Nanobody replacements against phosphoribosyl-ATP pyrophosphatase

Target, phosphoribosyl-ATP pyrophosphatase from Rhodobacterales: MKIDDLFQVVEDRAKSDPELSWTAQLLSQGSDKCAEKFGEEAIEIIIEAAKKNKAGLIREAADLLYHFVVMLHSNGVKLSDITDELESRKSKSGIEEKKSRIAQ

Starting nanobody (each chain numbered sequentially): QVQLAESGGGLVQPGGSLRLSCSASGGFSRDDLVGWYRQAPGKQRELVASIVNINTVTTNYADSVKGRFTISRDNVEKRVYLEMNNLKPEDTAVYYCNAQRPLGEYWGQGTQVTVSS

Here is the predicted structure of the unmutated complex.
Amino acid sequence: MKIDDLFQVVEDRAKSDPELSWTAQLLSQGSDKCAEKFGEEAIEIIIEAAKKNKAGLIREAADLLYHFVVMLHSNGVKLSDITDELESRKSKSGIEEKKSRIAQ
Amino acid sequence: QVQLAESGGGLVQPGGSLRLSCSASGGFSRDDLVGWYRQAPGKQRELVASIVNINTVTTNYADSVKGRFTISRDNVEKRVYLEMNNLKPEDTAVYYCNAQRPLGEYWGQGTQVTVSS
Repeated sequence: MKIDDLFQVVEDRAKSDPELSWTAQLLSQGSDKCAEKFGEEAIEIIIEAAKKNKAGLIREAADLLYHFVVMLHSNGVKLSDITDELESRKSKSGIEEKKSRIAQ
Repeated sequence: QVQLAESGGGLVQPGGSLRLSCSASGGFSRDDLVGWYRQAPGKQRELVASIVNINTVTTNYADSVKGRFTISRDNVEKRVYLEMNNLKPEDTAVYYCNAQRPLGEYWGQGTQVTVSS
């Protein structure tokens, strides 16, 4: 599964009735609760990383990634918004480097 | 893989009561969305009742069963129940337990409920 696929899955499930879909149920509680669930998973992945438990880390990373996407969706953020931001940093960094070489 | 097991189905007279039970291998997660669905011969599977605890406990019921059926979760016995009262012939169906987690959905094999005199 690619990350685009995960965004699509969450978008599709968001259209379901909350009584029929776990994702729709979480989303129906609002963006604050989606962020709270993401925060809980962030703590869990830190714990697994500290334990050096690779299998546990993979499981918690999957949970974190899922809740990250749900939190973004609940705030109207798309994957392209994020990748465009990252791409712009590459271009800005190149421009800033060139400007710093201008001497007189 | 999670495996769901239903029990408590059977033959009952109109006006009677049954209690269905569902268990999950390894137990249910705290925030599982657990539902009971039913399917009568020649009909589509329909949601009967659901229970979920994501930040708050929420239950939902199909209009046809409101006031007669009650879904509940017992954290001590780690089971989800469907109490069915005042049963009618139209409640005859195979009843399935369903559990949902993020990106995961699991179905039981089903238990037959027959309401007939």

All structures here were computed, and every binding outcome was inferred from them without any measurement.

Trial 1. The first replacement was leucine 33 to methionine in the binder's CDR1, where leucine had rested against target Ser21 and Trp22. Relative to the starting design, this made a better predicted binder, which became the incumbent. Met33 kept Trp22 and traded Ser21 for Glu19, perhaps because its longer, flexible chain followed the surface more closely.

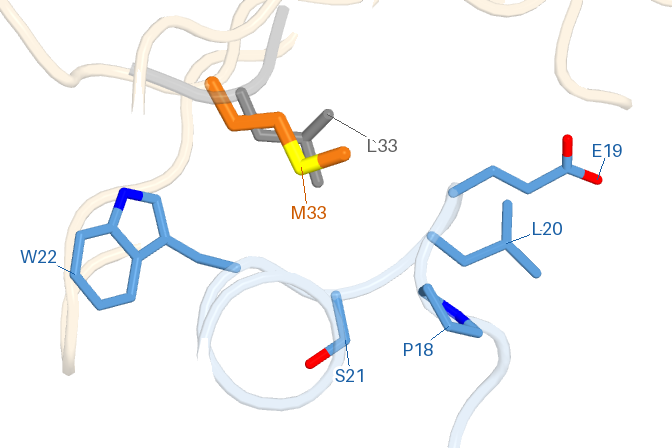
Leucine 33 to methionine, with the old side chain gray, the new one orange and target Pro18 through Trp22 blue. Each close-up shows one of several predicted models, with close polar atoms joined by dashes; a bond that most other predictions lack is treated as absent in the text.

Trial 2. Methionine 33 to valine was paired with leucine 103 to valine in CDR3. Met33 had touched target Glu19 and Trp22, and Leu103 target Leu6 and Tyr66. The variant was expected to be far less able to bind than the incumbent. No reliable complex emerged; the shorter side chains may have left gaps.

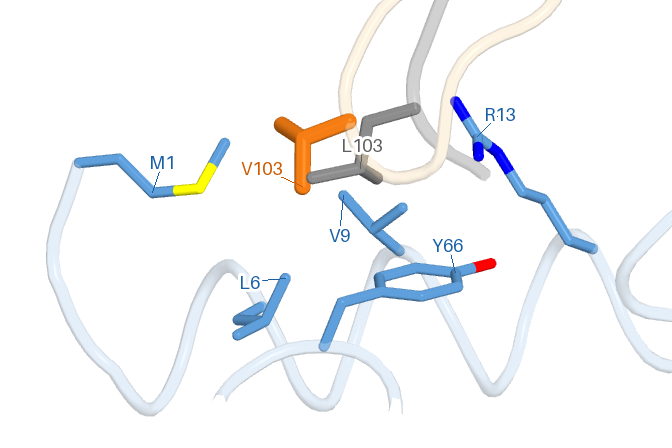
Leucine 103 to valine, near target Leu6, Val9 and Tyr66.

Trial 3. This trial combined aspartate 31 to glutamate, serine 50 to glutamine, isoleucine 54 to leucine and arginine 101 to threonine. Asp31 had bonded to target Trp22 and Lys37, and Ile54 had met target Trp22, Gln25, Leu26 and Gln29, while the other two made only glancing contact. Predicted binding strength shrank sharply. The nanobody could not be placed with confidence, and no single replacement could be blamed.

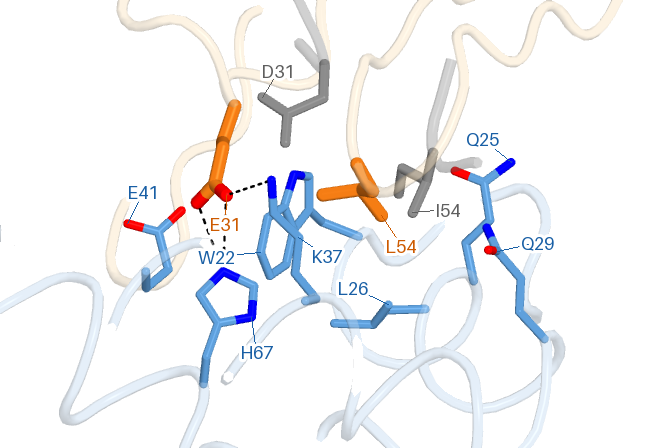
Isoleucine 54 to leucine and aspartate 31 to glutamate, near target Trp22, Leu26 and Lys37.

Trial 4. Glutamine 100 to threonine altered a CDR3 residue that had hydrogen-bonded to the backbone of target Leu20 and Trp22. Modelled binding was diminished. Thr100 only grazed Trp22, probably being too short to reach those backbone groups, and binder Met33 exchanged target Glu19 for Gln25.

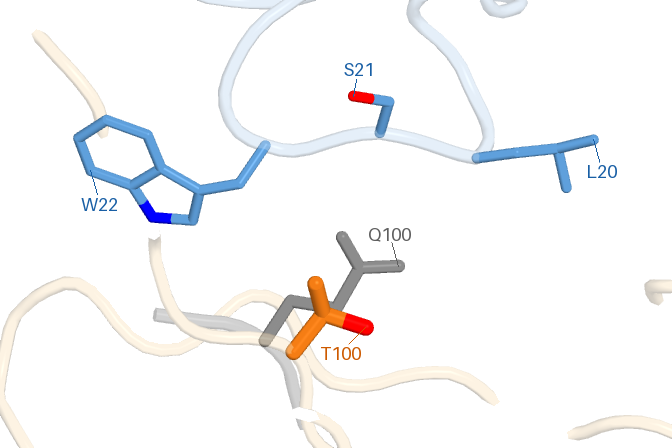
Glutamine 100 to threonine, beside target Leu20, Ser21 and Trp22.

Trial 5. The replacements were asparagine 55 to proline, arginine 101 to proline, proline 102 to phenylalanine and leucine 103 to phenylalanine. Asn55 had met target Gln29 and Lys33, Arg101 had brushed target Arg13 and Trp22, and Pro102 and Leu103 had shared target Tyr66. Relative to the incumbent, the set made a poorer predicted binder. Phe102 reached target Asp63 and His67, and Phe103 swapped target Leu6 for Arg13, while Pro55 lacked the hydrogen bond to Gln29. The prolines may have strained the loops, though their effect was not isolated.

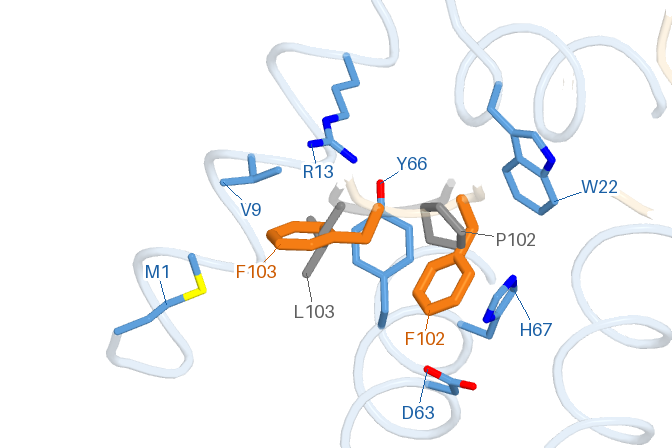
Proline 102 to phenylalanine and leucine 103 to phenylalanine, near target Arg13, Trp22 and Tyr66.

Trial 6. Serine 50 to tyrosine enlarged a CDR2 residue that had scarcely reached target Glu19. The variant was predicted to be less able to bind. Tyr50 lay against target Glu19 and Gln25 and hydrogen-bonded to the latter, while binder Asn60 switched from packing to hydrogen bonding with Glu19. These added contacts did not explain the loss.

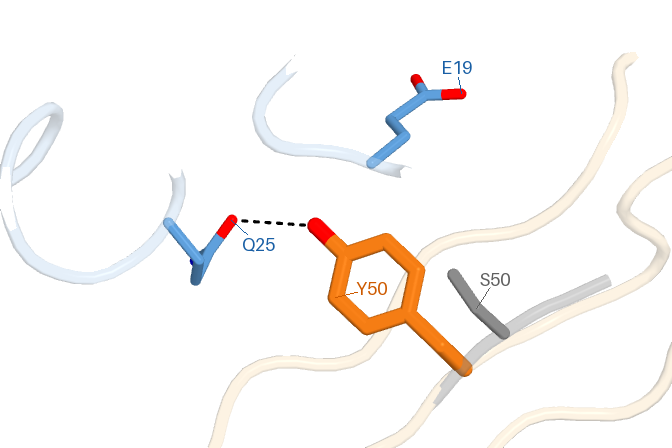
Serine 50 to tyrosine, with target Glu19 and Gln25.

Trial 7. Asparagine 55 to glycine removed a CDR2 side chain that had hydrogen-bonded to target Gln29 and leaned on Lys33. Computed binding strength persisted at about the same level, and the incumbent stayed. Gly55 only brushed Lys33, but binder Ile54 exchanged target Gln25 and Gln29 for Lys33 and Lys37, which may have compensated.

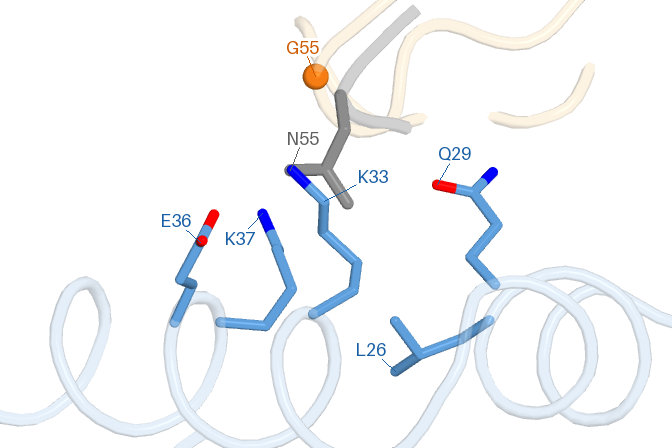
Asparagine 55 to glycine, near target Gln29, Lys33 and Lys37.

Trial 8. Serine 50 to arginine came with glutamine 100 to proline. Ser50 had grazed target Glu19, and Gln100 had held the target backbone at Leu20 and Trp22. Predicted binding was diminished. The nanobody shifted, with Arg50 making little contact and Pro100 resting on Trp22. Binder Asp31 gained a salt bridge to target Lys33 but lost its bond to Trp22. Proline's inability to replace the glutamine's hydrogen bonds plausibly contributed.

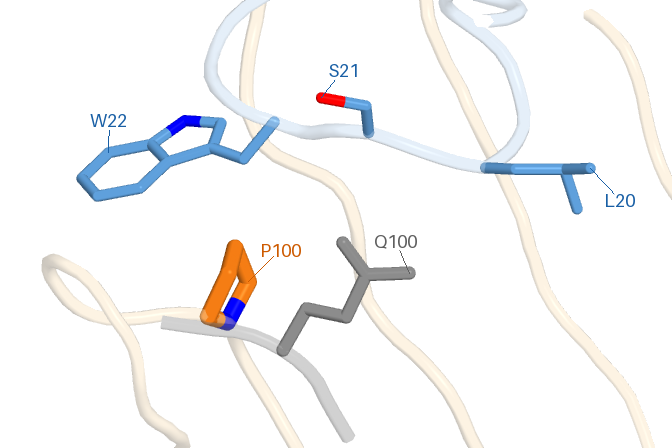
Glutamine 100 to proline, beside target Leu20, Ser21 and Trp22.

Trial 9. This trial joined aspartate 31 to phenylalanine, methionine 33 to phenylalanine, isoleucine 54 to valine and proline 102 to leucine. All the old residues had contacted target Trp22, and Asp31 had also paired with target Lys37. Against the incumbent, the result was a far poorer predicted binder. It had no dependable placement; crowding around Trp22 and loss of the charge pair were both possible causes.

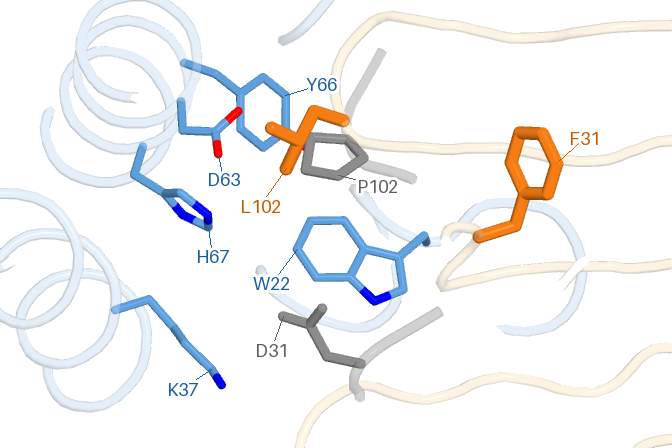
Proline 102 to leucine and aspartate 31 to phenylalanine, near target Trp22, Lys37 and Tyr66.

Trial 10. Isoleucine 54 to phenylalanine accompanied proline 102 to alanine. Ile54 had lain against target Trp22, Gln25 and Leu26, and Pro102 against target Trp22 and Tyr66, with a backbone hydrogen bond to Arg13. The variant was expected to be better able to bind and became the incumbent. Ala102 kept the proline's contacts, Phe54 spread onto target Gln29, Lys33 and Lys37, and binder Asn55 turned from Gln29 to target Glu36 and Glu40. The ring may have suited the nonpolar stems of the lysines, but neither replacement was tested alone.

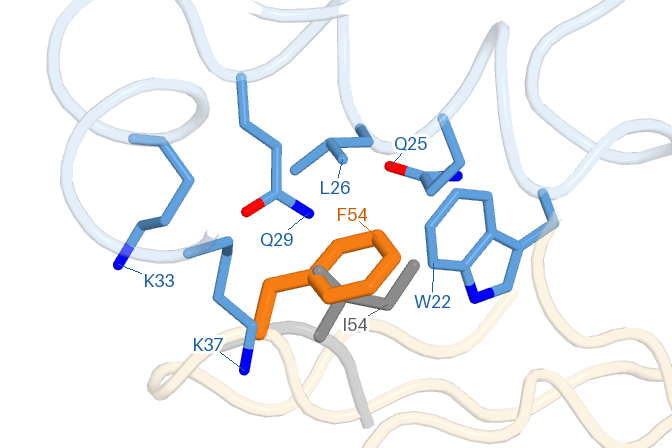
Isoleucine 54 to phenylalanine, among target Trp22, Leu26, Lys33 and Lys37.

Trial 11. Asparagine 55 to arginine changed the residue hydrogen-bonded to target Glu36 and Glu40. Modelled binding strength shrank. Arg55 formed salt bridges with both glutamates, and binder Arg30 gained one with Glu40, so the contacts did not account for the result. The charge pairs may not have repaid the cost of shedding water and immobilizing a long side chain.

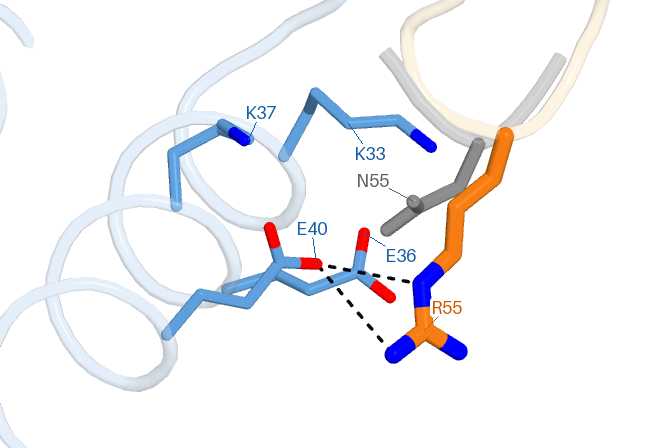
Asparagine 55 to arginine, near target Glu36 and Glu40.

Trial 12. Phenylalanine 54 to tryptophan was combined with threonine 58 to tyrosine in CDR2. Phe54 had covered the target patch around Trp22, Leu26 and Lys33, and Thr58 had hydrogen-bonded to target Gln29. Computed binding was greatly diminished. Tyr58 kept that bond, but Trp54 lost its packing against Lys33, binder Val52 against target Gln25, and binder Ala102 against Trp22. The larger rings may together have wedged the surfaces apart.

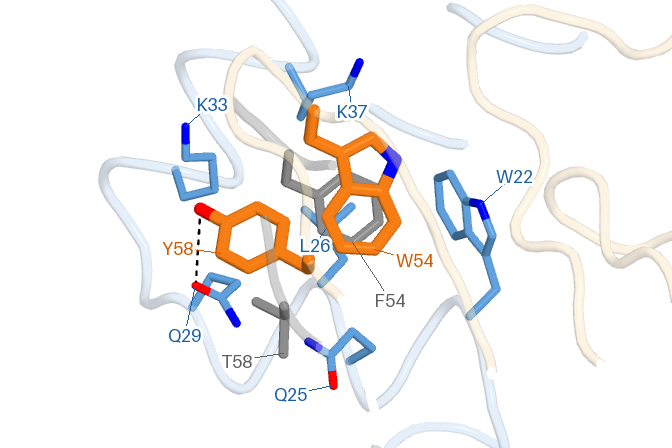
Phenylalanine 54 to tryptophan and threonine 58 to tyrosine, near target Trp22, Gln29 and Lys33.

Trial 13. Methionine 33 to leucine was tried with glutamine 100 to tyrosine. Met33 had touched target Glu19 and Trp22, and Gln100 had bonded to the nearby target backbone. Relative to the incumbent, the pair made a much poorer predicted binder. No convincing complex formed. Since the starting design had accommodated Leu33, the bulky tyrosine seemed the likelier main cause.

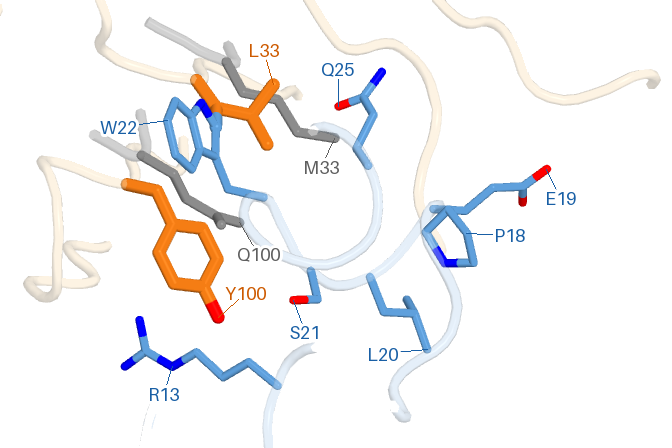
Methionine 33 to leucine and glutamine 100 to tyrosine, near target Glu19, Leu20 and Trp22.

Trial 14. Phenylalanine 54 to serine and glutamine 100 to isoleucine changed two residues that had both lain against target Trp22. The variant was predicted to be far less able to bind. Its position on the target was uncertain, perhaps because it gave up both a broad ring and a hydrogen-bonding amide.

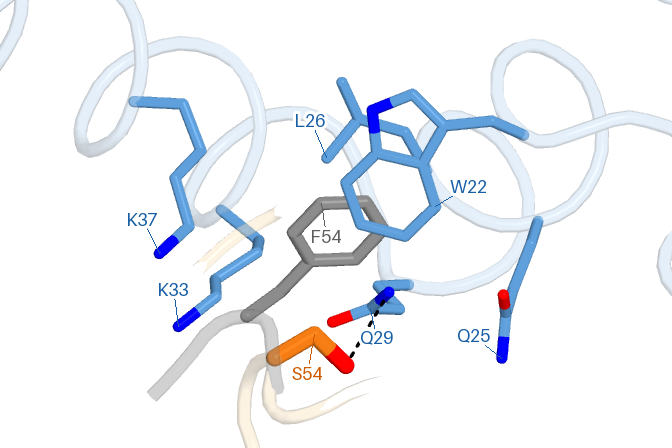
Phenylalanine 54 to serine, among target Trp22, Gln25, Leu26 and Lys33.

Trial 15. The replacements were valine 52 to proline, phenylalanine 54 to lysine, threonine 58 to serine and alanine 102 to isoleucine. On the target, Val52 had touched Gln25, Phe54 the patch around Leu26, Thr58 Gln29, and Ala102 Arg13, Trp22 and Tyr66. Expected binding strength shrank steeply. No trustworthy arrangement was found. Repulsion of Lys54 by target Lys33 and Lys37 was one of several possible reasons.

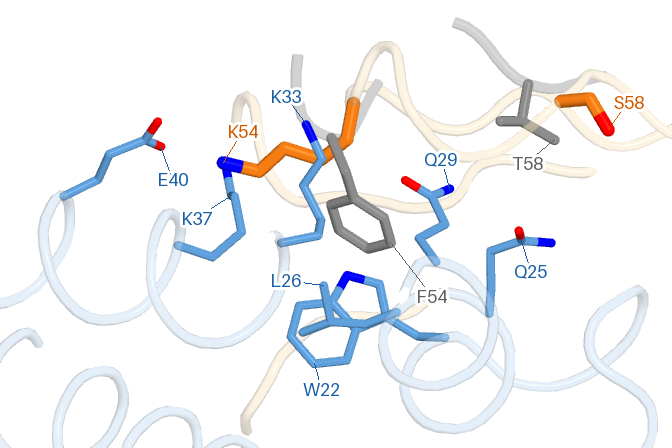
Phenylalanine 54 to lysine and threonine 58 to serine, overlaid on the earlier design's pose near target Gln29, Lys33 and Lys37.

Trial 16. This trial combined aspartate 32 to alanine, asparagine 55 to glycine, threonine 58 to isoleucine and leucine 103 to isoleucine. Asp32 had lacked a steady partner, Asn55 had bonded to target Glu36 and Glu40, Thr58 had bonded to target Gln29, and Leu103 had touched target Met1, Leu6, Val9 and Tyr66. Predicted binding was enhanced, and all four replacements were kept. Ala32 and Gly55 only skimmed the target, while Ile58 lay against target Gln25 and Gln29. Ile103 lost Leu6 but gained a backbone hydrogen bond to target Arg13. The binder's unchanged Arg101 settled on target Trp22 and formed salt bridges with Glu41 and Asp63. That rearrangement may have helped, though no single replacement could be credited.

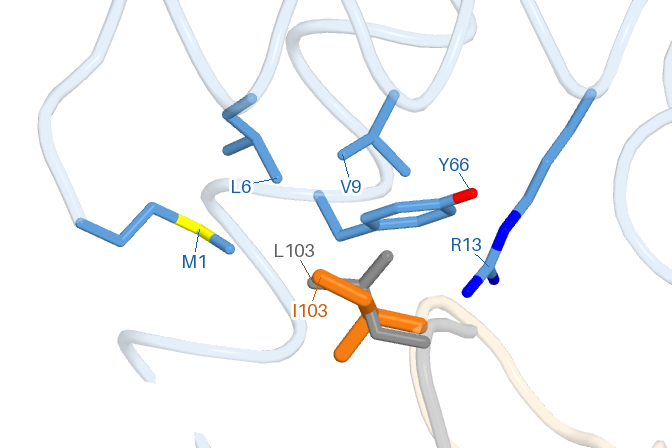
Leucine 103 to isoleucine, with target Met1, Leu6, Val9, Arg13 and Tyr66.

The best design carried the replacements of trials 1, 10 and 16 and was predicted, with a confidently modelled interface, to bind far better than the start.

Final nanobody: QVQLAESGGGLVQPGGSLRLSCSASGGFSRDAMVGWYRQAPGKQRELVASIVNFGTVITNYADSVKGRFTISRDNVEKRVYLEMNNLKPEDTAVYYCNAQRAIGEYWGQGTQVTVSS

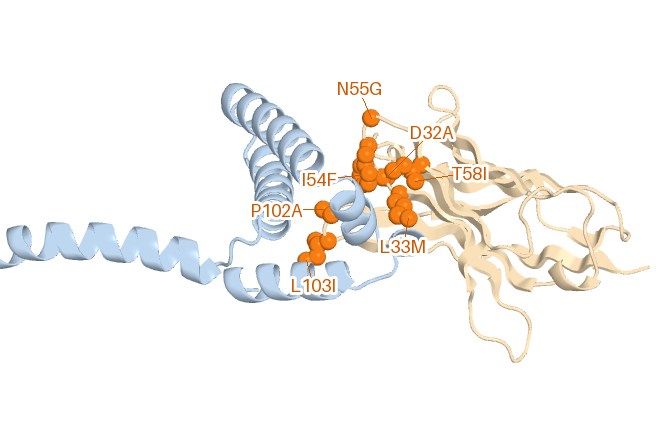
The whole final complex, with the target pale blue, the binder pale orange and side chains that differ from the start as orange spheres.

Overall, the predictions favored a binder that surrounded target Trp22. Single replacements supported flexible methionine over leucine at binder position 33, and glutamine at 100 to reach the target backbone. Evidence from combinations favored phenylalanine at 54 against target Trp22, Gln25 and Leu26, isoleucine at 58 against Gln25 and Gln29, and a small residue at 102 with an aliphatic one at 103 against Tyr66. Binder Asp31 and Arg101 supplied complementary charges, framework Tyr37, Leu47 and Asn60 covered target Glu19 and Leu20, and position 55 needed no side chain.

The predictions disfavored every variant that replaced binder Gln100 or enlarged Ser50, along with arginine at 55 and the pairing of tryptophan at 54 with tyrosine at 58. Extra contacts alone, even salt bridges, did not ensure better predicted binding.